# Nanobody variants against an ArnR1-like winged helix-turn-helix protein

The target is an ArnR1-like winged helix-turn-helix domain-containing protein from the TACK group.

Target sequence: MKYRSRTDITAQILEAANGGVTKTKIMYKAFLSYAQLKEYLTVLVENKLLEYIEGEQIYKTTDKGNRFLKIYNQIGEYVAPDLEK

Starting nanobody, numbered sequentially along the chain: EVQLQASGGGFVQPGGSLRLSCAASGYTESLLAVGWFRQAPGKEREFVSAIFLLFGSGTYYADSVKGRFTISRDNSKNTVYLQMNSLRAEDTATYYCAPPGPDGRRLRPDSSDYWGQGTQVTVSS

The two are predicted to dock like this:
Amino acid sequence: MKYRSRTDITAQILEAANGGVTKTKIMYKAFLSYAQLKEYLTVLVENKLLEYIEGEQIYKTTDKGNRFLKIYNQIGEYVAPDLEK
Amino acid sequence: EVQLQASGGGFVQPGGSLRLSCAASGYTESLLAVGWFRQAPGKEREFVSAIFLLFGSGTYYADSVKGRFTISRDNSKNTVYLQMNSLRAEDTATYYCAPPGPDGRRLRPDSSDYWGQGTQVTVSS
Repeated sequence: MKYRSRTDITAQILEAANGGVTKTKIMYKAFLSYAQLKEYLTVLVENKLLEYIEGEQIYKTTDKGNRFLKIYNQIGEYVAPDLEK
Repeated sequence: EVQLQASGGGFVQPGGSLRLSCAASGYTESLLAVGWFRQAPGKEREFVSAIFLLFGSGTYYADSVKGRFTISRDNSKNTVYLQMNSLRAEDTATYYCAPPGPDGRRLRPDSSDYWGQGTQVTVSS
């Protein structure tokens, strides 16, 4: 089973939440336990990579979050020739 | 806007070690990652290493430096280091550190953007 870094998990969450999604969908799309989900959502909202839209109960990737994804994907081109796109 | 300045270059013998510094100034709260690149005379600029600055940050290395170089940062998040061990003649180059641009171009070795003043590392053969 492939090990994921915290940066890899962050990228998966931000990809899943582009356009706005519920926390439950993030959990399934990023293969997280409930404890991991809670930790990552807290950190990502505090760092403004993700925003919580309270009235909708959804999380949405911010412009800063999408800049993170662009950088993450670009670095993948330098160090891993496999399917990072 | 954030500005990065590389320093700490010098002359070392093969097998030696050197630590480069990348100091950040200006609007550093927008800084998501720092990349190190190098360019030897007559060669294209190439990726060396990168670090994401979020807590639990990921580090990345070109195959040519894996196991010899270590990228890190201090607790202030204003300085990134590149510890270079077991240096070889082929590591001789001007080293640059760069932030990502809004479109990510500054982390590309083929970018035409001005990279600022680098720091020279010379490993005698």

All structures and effects on binding are computed predictions, and none has been tested by experiment.

## 1. Leucine 107 to tyrosine

Changing leucine 107 to tyrosine in CDR3 leaves predicted binding essentially unchanged. Leucine packs against target Ile71 and Ile75 and forms a backbone hydrogen bond to target Tyr78. Tyrosine keeps only the Ile75 contact, and binder Arg108 also loses its backbone bond to Tyr78, suggesting that these interactions are dispensable. The starting design remains the incumbent, the best design so far.

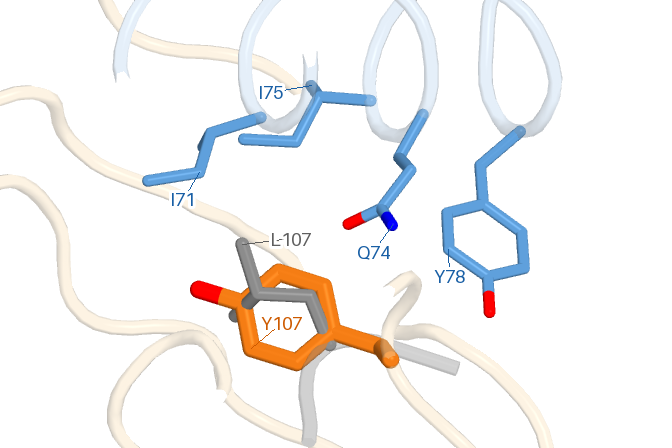
Leucine 107 (old side chain, gray) to tyrosine (new, orange), with target Ile71, Gln74, Ile75 and Tyr78 (blue). Only one of the repeated predictions is pictured each time, with dashes for its possible hydrogen bonds; some don't hold up in repeat predictions, and the text doesn't count them.

## 2. Phenylalanine 52 to alanine, glycine 58 to histidine, proline 109 to tryptophan

Together, these changes are predicted to weaken binding greatly, and the variant cannot be placed reliably on the target. In the incumbent's CDR2, Phe52 occupies a largely hydrophobic patch of target Thr7, Phe68, Ile71, Tyr72 and Ile75, while the Gly58 backbone bonds to Thr7. CDR3 Pro109 rests on target Tyr78. Alanine would leave the patch underfilled, but either bulky substitution could also contribute.

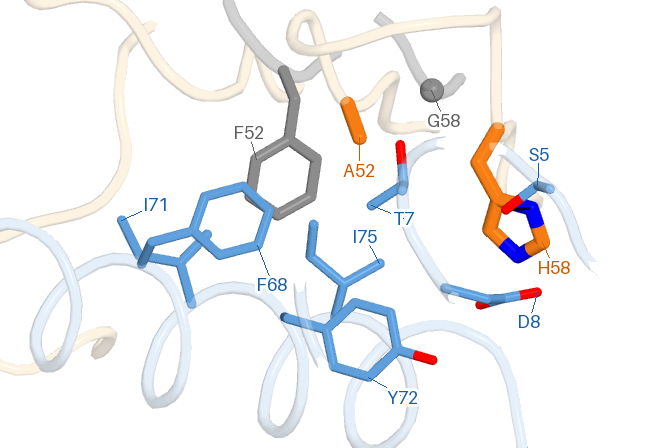
Phenylalanine 52 to alanine and glycine 58 to histidine, with target residues including Thr7, Phe68 and Tyr72.

## 3. Phenylalanine 52 to arginine

The Arg52 variant is far inferior by the score. No dependable pose replaces the phenylalanine's packing, plausibly because burying a charge beside target Phe68, Ile71 and Ile75 is costly.

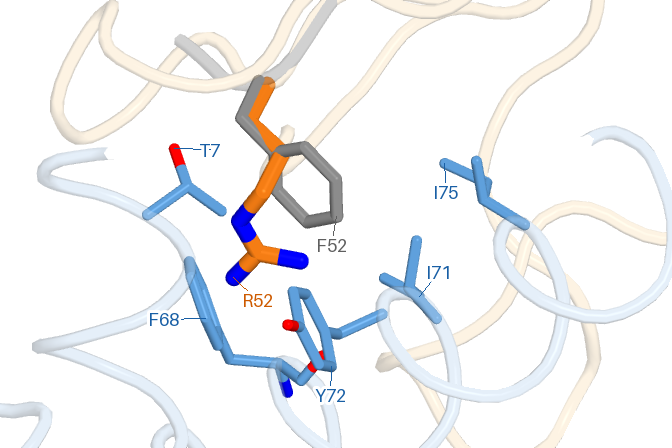
Phenylalanine 52 to arginine, overlaid on the incumbent's pose, with target Thr7, Phe68, Ile71, Tyr72 and Ile75.

## 4. Phenylalanine 52 to tyrosine

With tyrosine at position 52, predicted binding is reduced and the pose becomes uncertain. The only addition is a hydroxyl, whose polarity or extra length may fit poorly where phenylalanine meets the target's hydrophobic patch.

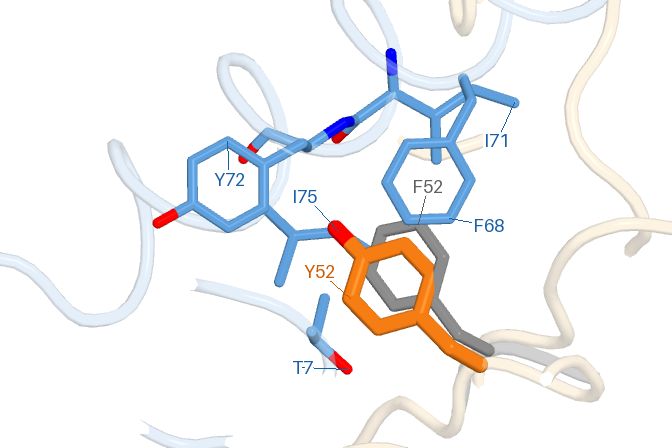
Phenylalanine 52 to tyrosine, with target Thr7, Phe68, Ile71, Tyr72 and Ile75.

## 5. Phenylalanine 52 to histidine

Histidine at position 52 makes the nanobody much less likely to bind, by the model, and gives no reliable pose. Its ring is aromatic but smaller and more polar than phenylalanine's, so the patch appears to need nonpolar surface more than aromaticity.

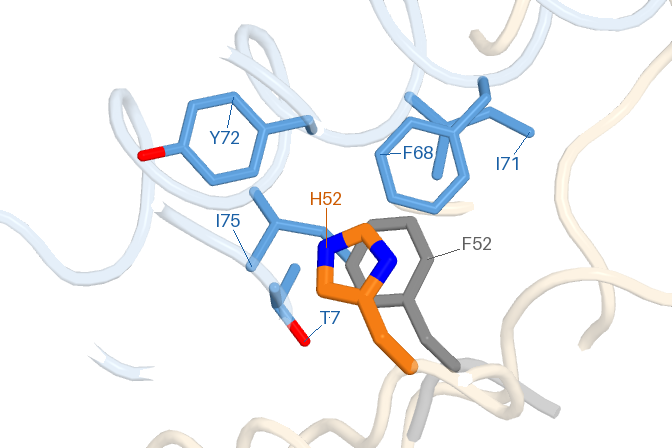
Phenylalanine 52 to histidine, with target Thr7, Phe68, Ile71, Tyr72 and Ile75.

## 6. Leucine 32 to methionine, phenylalanine 52 to tyrosine, phenylalanine 55 to tyrosine

This combination is predicted to bind far more weakly, and its placement is unresolved. In the incumbent, CDR1 Leu32 packs against target Lys64, Arg67, Phe68 and Ile71, whereas CDR2 Phe55 only grazes target Arg6. Tyr52 is already unfavorable alone, and the shares of the other two changes cannot be separated.

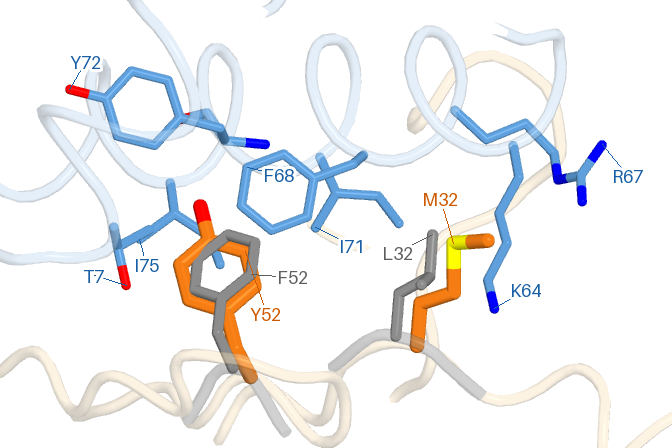
Phenylalanine 52 to tyrosine and leucine 32 to methionine, with target residues including Arg67, Phe68 and Ile71.

## 7. Phenylalanine 52 to tyrosine, proline 102 to alanine, proline 109 to valine

The variant with these changes is inferior by the score. Here Tyr52 retains phenylalanine's partners and adds a hydrogen bond to the backbone of target Tyr72. In CDR3, Ala102 packs against target Arg67, which proline only brushes, but Val109 gives up target Tyr78. Binder Leu54, Gly58 and Leu107 also lose contacts with target Asn47, Thr7 and Ile75, respectively. The gains apparently do not offset these losses.

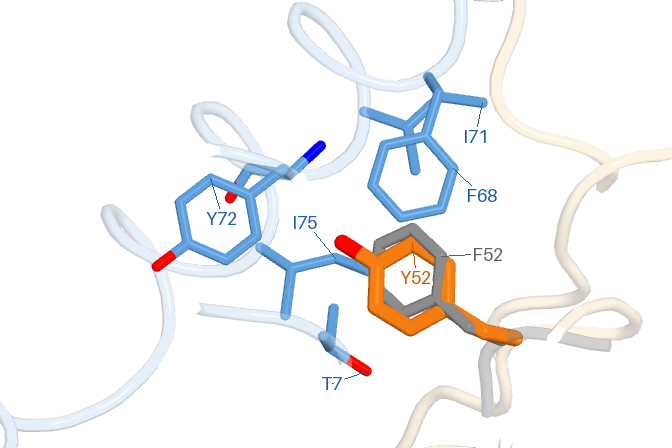
Phenylalanine 52 to tyrosine, beside target Thr7, Phe68, Ile71, Tyr72 and Ile75.

## 8. Serine 57 to glutamate

Predicted binding is about the same with glutamate at CDR2 position 57. Serine makes only marginal contact with target Thr7, while glutamate forms a salt bridge with target Arg6. The backbone bond from binder Gly58 to Thr7 disappears, which may cancel the gain. The incumbent stands.

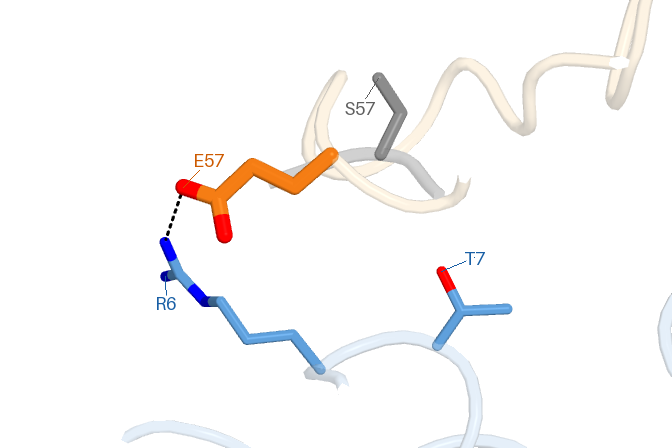
Serine 57 to glutamate, with target Arg6 and Thr7.

## 9. Arginine 108 to leucine

Leucine at CDR3 position 108 is level with the incumbent by the score and is not retained. Arginine's backbone hydrogen bond to target Tyr78 gives way to a glancing contact, again suggesting that this bond matters little.

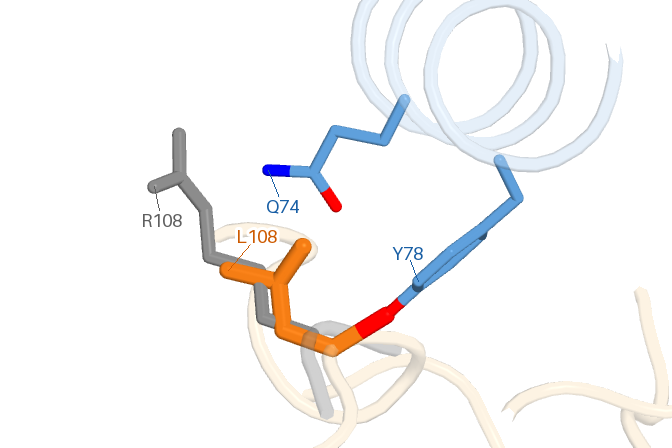
Arginine 108 to leucine, with target Gln74 and Tyr78.

## 10. Leucine 32 to serine

Serine at position 32 is predicted to weaken binding. Leucine's packing against target Lys64, Arg67, Phe68 and Ile71 shrinks to a faint contact with Ile71, probably because serine is too short and polar to cover that surface. Binder Leu54 also trades target Asn47 and Leu49 for Phe68, and binder Phe55 picks up target Thr10.

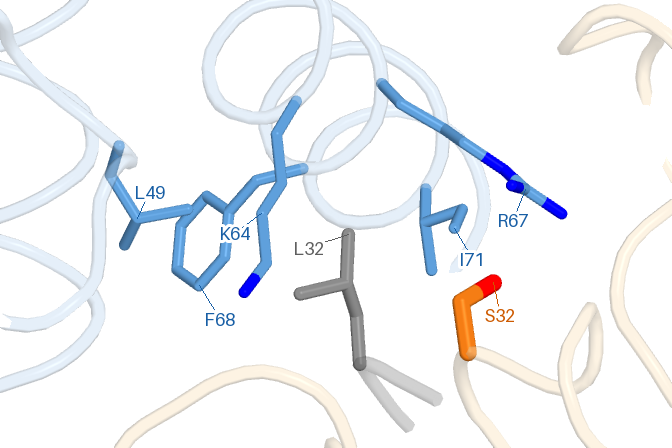
Leucine 32 to serine, with target Leu49, Lys64, Arg67, Phe68 and Ile71.

## 11. Phenylalanine 55 to tryptophan

The Trp55 variant is predicted to bind more tightly and becomes the incumbent. Where phenylalanine only skims target Arg6, tryptophan packs against target Arg6, Tyr40 and Val43 and hydrogen-bonds to target Thr10. The larger ring and its NH donor appear to suit this partly polar surface. The improvement comes despite lost contacts from binder Leu54 to target Leu49 and from binder Gly58 to target Thr7.

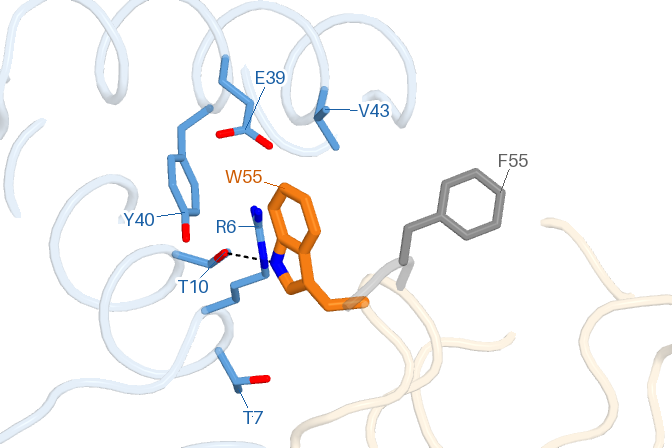
Phenylalanine 55 to tryptophan, with target residues including Arg6, Thr10, Tyr40 and Val43.

## 12. Phenylalanine 52 to leucine, tryptophan 55 to phenylalanine, leucine 107 to proline

Predicted binding is sharply reduced by this set of changes. Leu52 keeps only target Thr7 and Ile75, and Phe55 retains tryptophan's packing without the bond to target Thr10. Pro107 grazes target Gln74 and Tyr78, where leucine has no steady contact in this incumbent. Binder Leu32 loses target Lys64, although binder Leu54 and Arg105 gain contacts. Thinner packing at position 52 or a loop constrained by proline could be responsible, but no change is isolated.

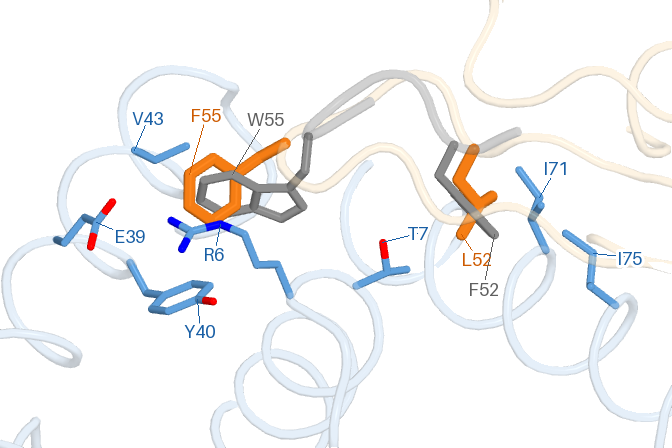
Tryptophan 55 to phenylalanine and phenylalanine 52 to leucine, with target residues including Arg6, Tyr40 and Ile75.

## 13. Phenylalanine 52 to tryptophan

By the model, the Trp52 variant is less likely to bind. It touches the same target residues as phenylalanine, so the contacts do not explain the decline. The larger ring may be a strained fit.

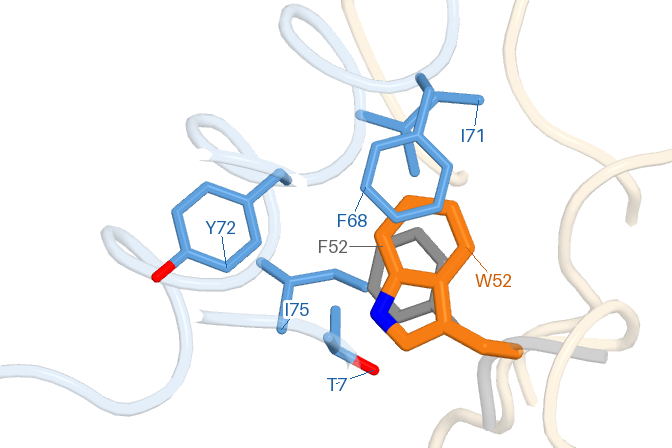
Phenylalanine 52 to tryptophan, with target Thr7, Phe68, Ile71, Tyr72 and Ile75.

## 14. Phenylalanine 52 to leucine, serine 57 to aspartate, leucine 107 to alanine

This variant is superior by the score, and all three changes pass into the new incumbent. Leu52 keeps all of phenylalanine's partners except target Ile71. Asp57 turns a slight contact with target Arg6 into a salt bridge, and Ala107, like leucine, makes no steady contact. Binder Leu54 gains target Leu49 and Phe68, and binder Pro100 gains target Ile75. No single change can be credited, but comparison with trial 12 indicates that leucine can serve at position 52, depending on the surrounding sequence.

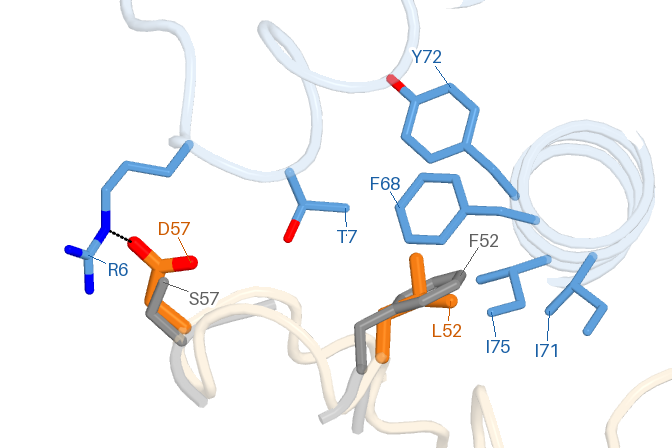
Phenylalanine 52 to leucine and serine 57 to aspartate, with target residues including Arg6, Phe68 and Ile75.

## 15. Tryptophan 55 to phenylalanine

Restoring phenylalanine at position 55 has little effect on predicted binding, and Trp55 stays. The ring still packs against target Arg6, Tyr40 and Val43 but loses the hydrogen bonds to Thr10 and the Arg6 backbone. Binder Tyr60 gains a bond to target Thr7, while binder Leu52 loses target Tyr72. Tryptophan's earlier advantage may thus owe more to establishing the packing than to hydrogen bonding.

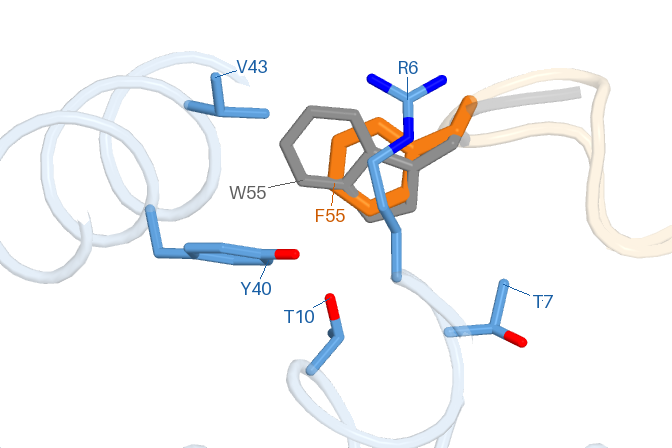
Tryptophan 55 to phenylalanine, with target Arg6, Thr7, Thr10, Tyr40 and Val43.

## 16. Serine 30 to alanine

Alanine at CDR1 position 30 leaves predicted binding effectively unchanged and is not adopted. Both residues hydrogen-bond to target Arg67 through their backbone, which needs no side-chain hydroxyl.

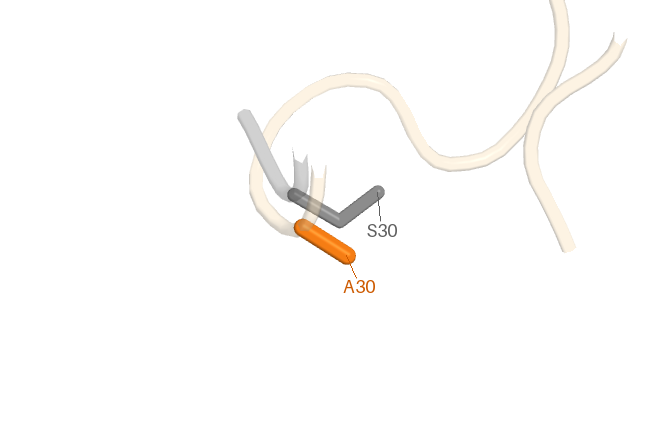
Serine 30 to alanine, with no target residue near enough to be drawn.

## 17. Glycine 56 to serine

Serine at CDR2 position 56 is predicted to strengthen binding and joins the incumbent. Neither residue contacts the target steadily. However, binder Leu52 gains target Ile71, binder Trp55 gains target Thr7, and binder Asp57 gains target Ser5, while binder Leu54 loses target Leu49. Serine is less flexible than glycine and may act indirectly by settling the loop.

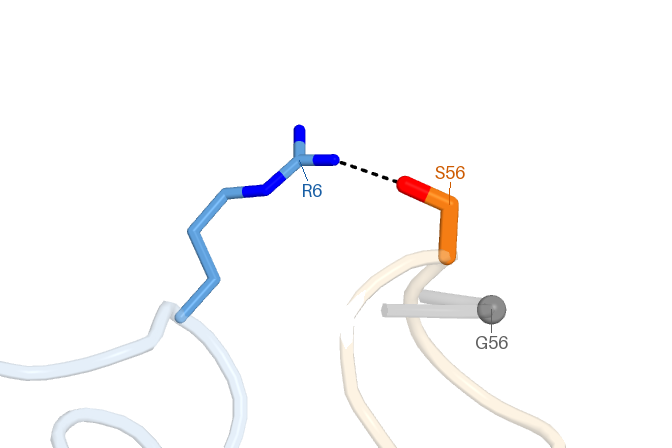
Glycine 56 to serine, with target Arg6.

## 18. Glycine 101 to serine

The Ser101 variant is comparable to the incumbent by the score and does not replace it. This CDR3 serine packs against target Ile71 and Gln74, which glycine only brushes, and binder Ala33 also reaches Ile71. The added contacts bring no evident predicted benefit.

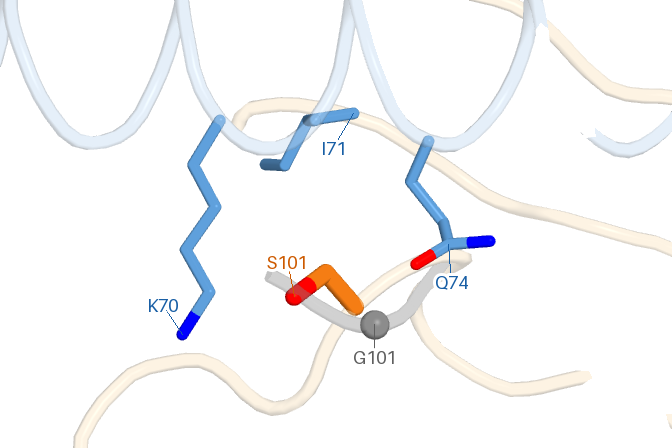
Glycine 101 to serine, with target Lys70, Ile71 and Gln74.

## 19. Leucine 32 to serine, glycine 58 to leucine, proline 100 to valine

These changes make the nanobody far less likely to bind, by the model, and no trustworthy pose emerges. They remove Leu32 from its patch around target Phe68, add bulk where Gly58 grazes target Thr7, and replace the proline resting on target Ile71 and Ile75. Ser32 is unfavorable alone in trial 10, and the other changes may compound the loss.

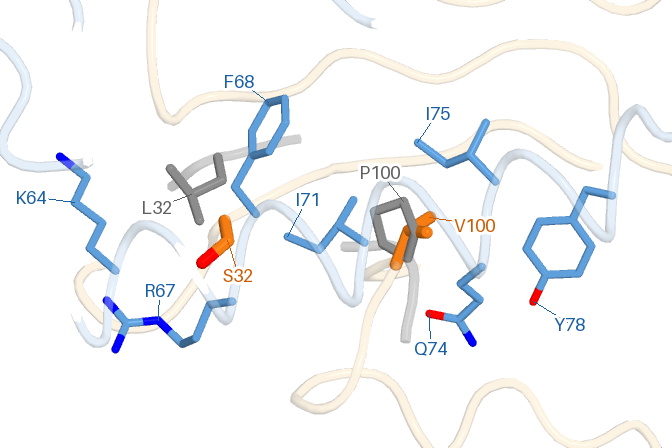
Leucine 32 to serine and proline 100 to valine, with target residues including Arg67, Phe68, Ile71 and Ile75.

## Final design and target preferences

The best design is the incumbent from trial 17: EVQLQASGGGFVQPGGSLRLSCAASGYTESLLAVGWFRQAPGKEREFVSAILLLWSDGTYYADSVKGRFTISRDNSKNTVYLQMNSLRAEDTATYYCAPPGPDGRRARPDSSDYWGQGTQVTVSS

It differs from the start by Leu52, Trp55, Ser56, Asp57 and Ala107. It is far superior by the score, and its interface is modeled with confidence.

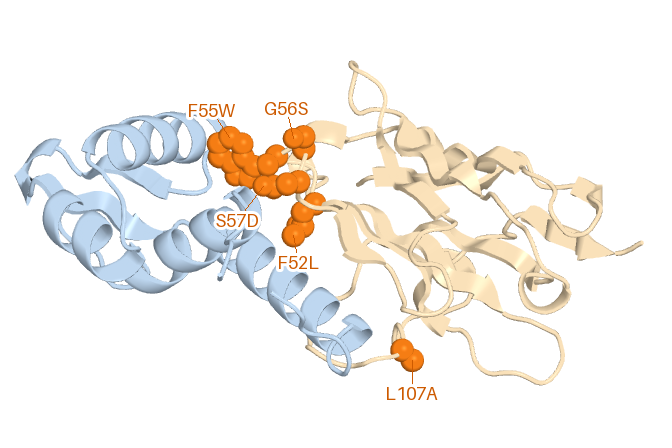
The final complex, with the target pale blue, the binder pale orange and the changed side chains as orange spheres.

The predictions favor nonpolar coverage of the target's helical face around Phe68, Ile71, Tyr72 and Ile75. Binder position 52 is central and suits phenylalanine or, in a compatible background, leucine. Binder Leu32, Leu54 and Pro100 extend this coverage. Framework Ala50 and Tyr60 rest on target Ile75, and framework Phe37 and Phe47 on target Tyr78, although none of these framework positions is varied.

At the neighboring site, the predictions favor an aromatic residue at binder position 55 against target Arg6, Tyr40 and Val43, with tryptophan the more consistent choice. Serine is preferred to glycine at binder position 56. Binder Asp57 ends up hydrogen-bonded to target Thr7 and the Arg6 backbone, but its individual value is unproven.

The changes to avoid, by the model, are charged, polar or oversized side chains at binder position 52 and a small polar one at position 32. An added salt bridge or extra CDR3 contact does not by itself ensure better predicted binding.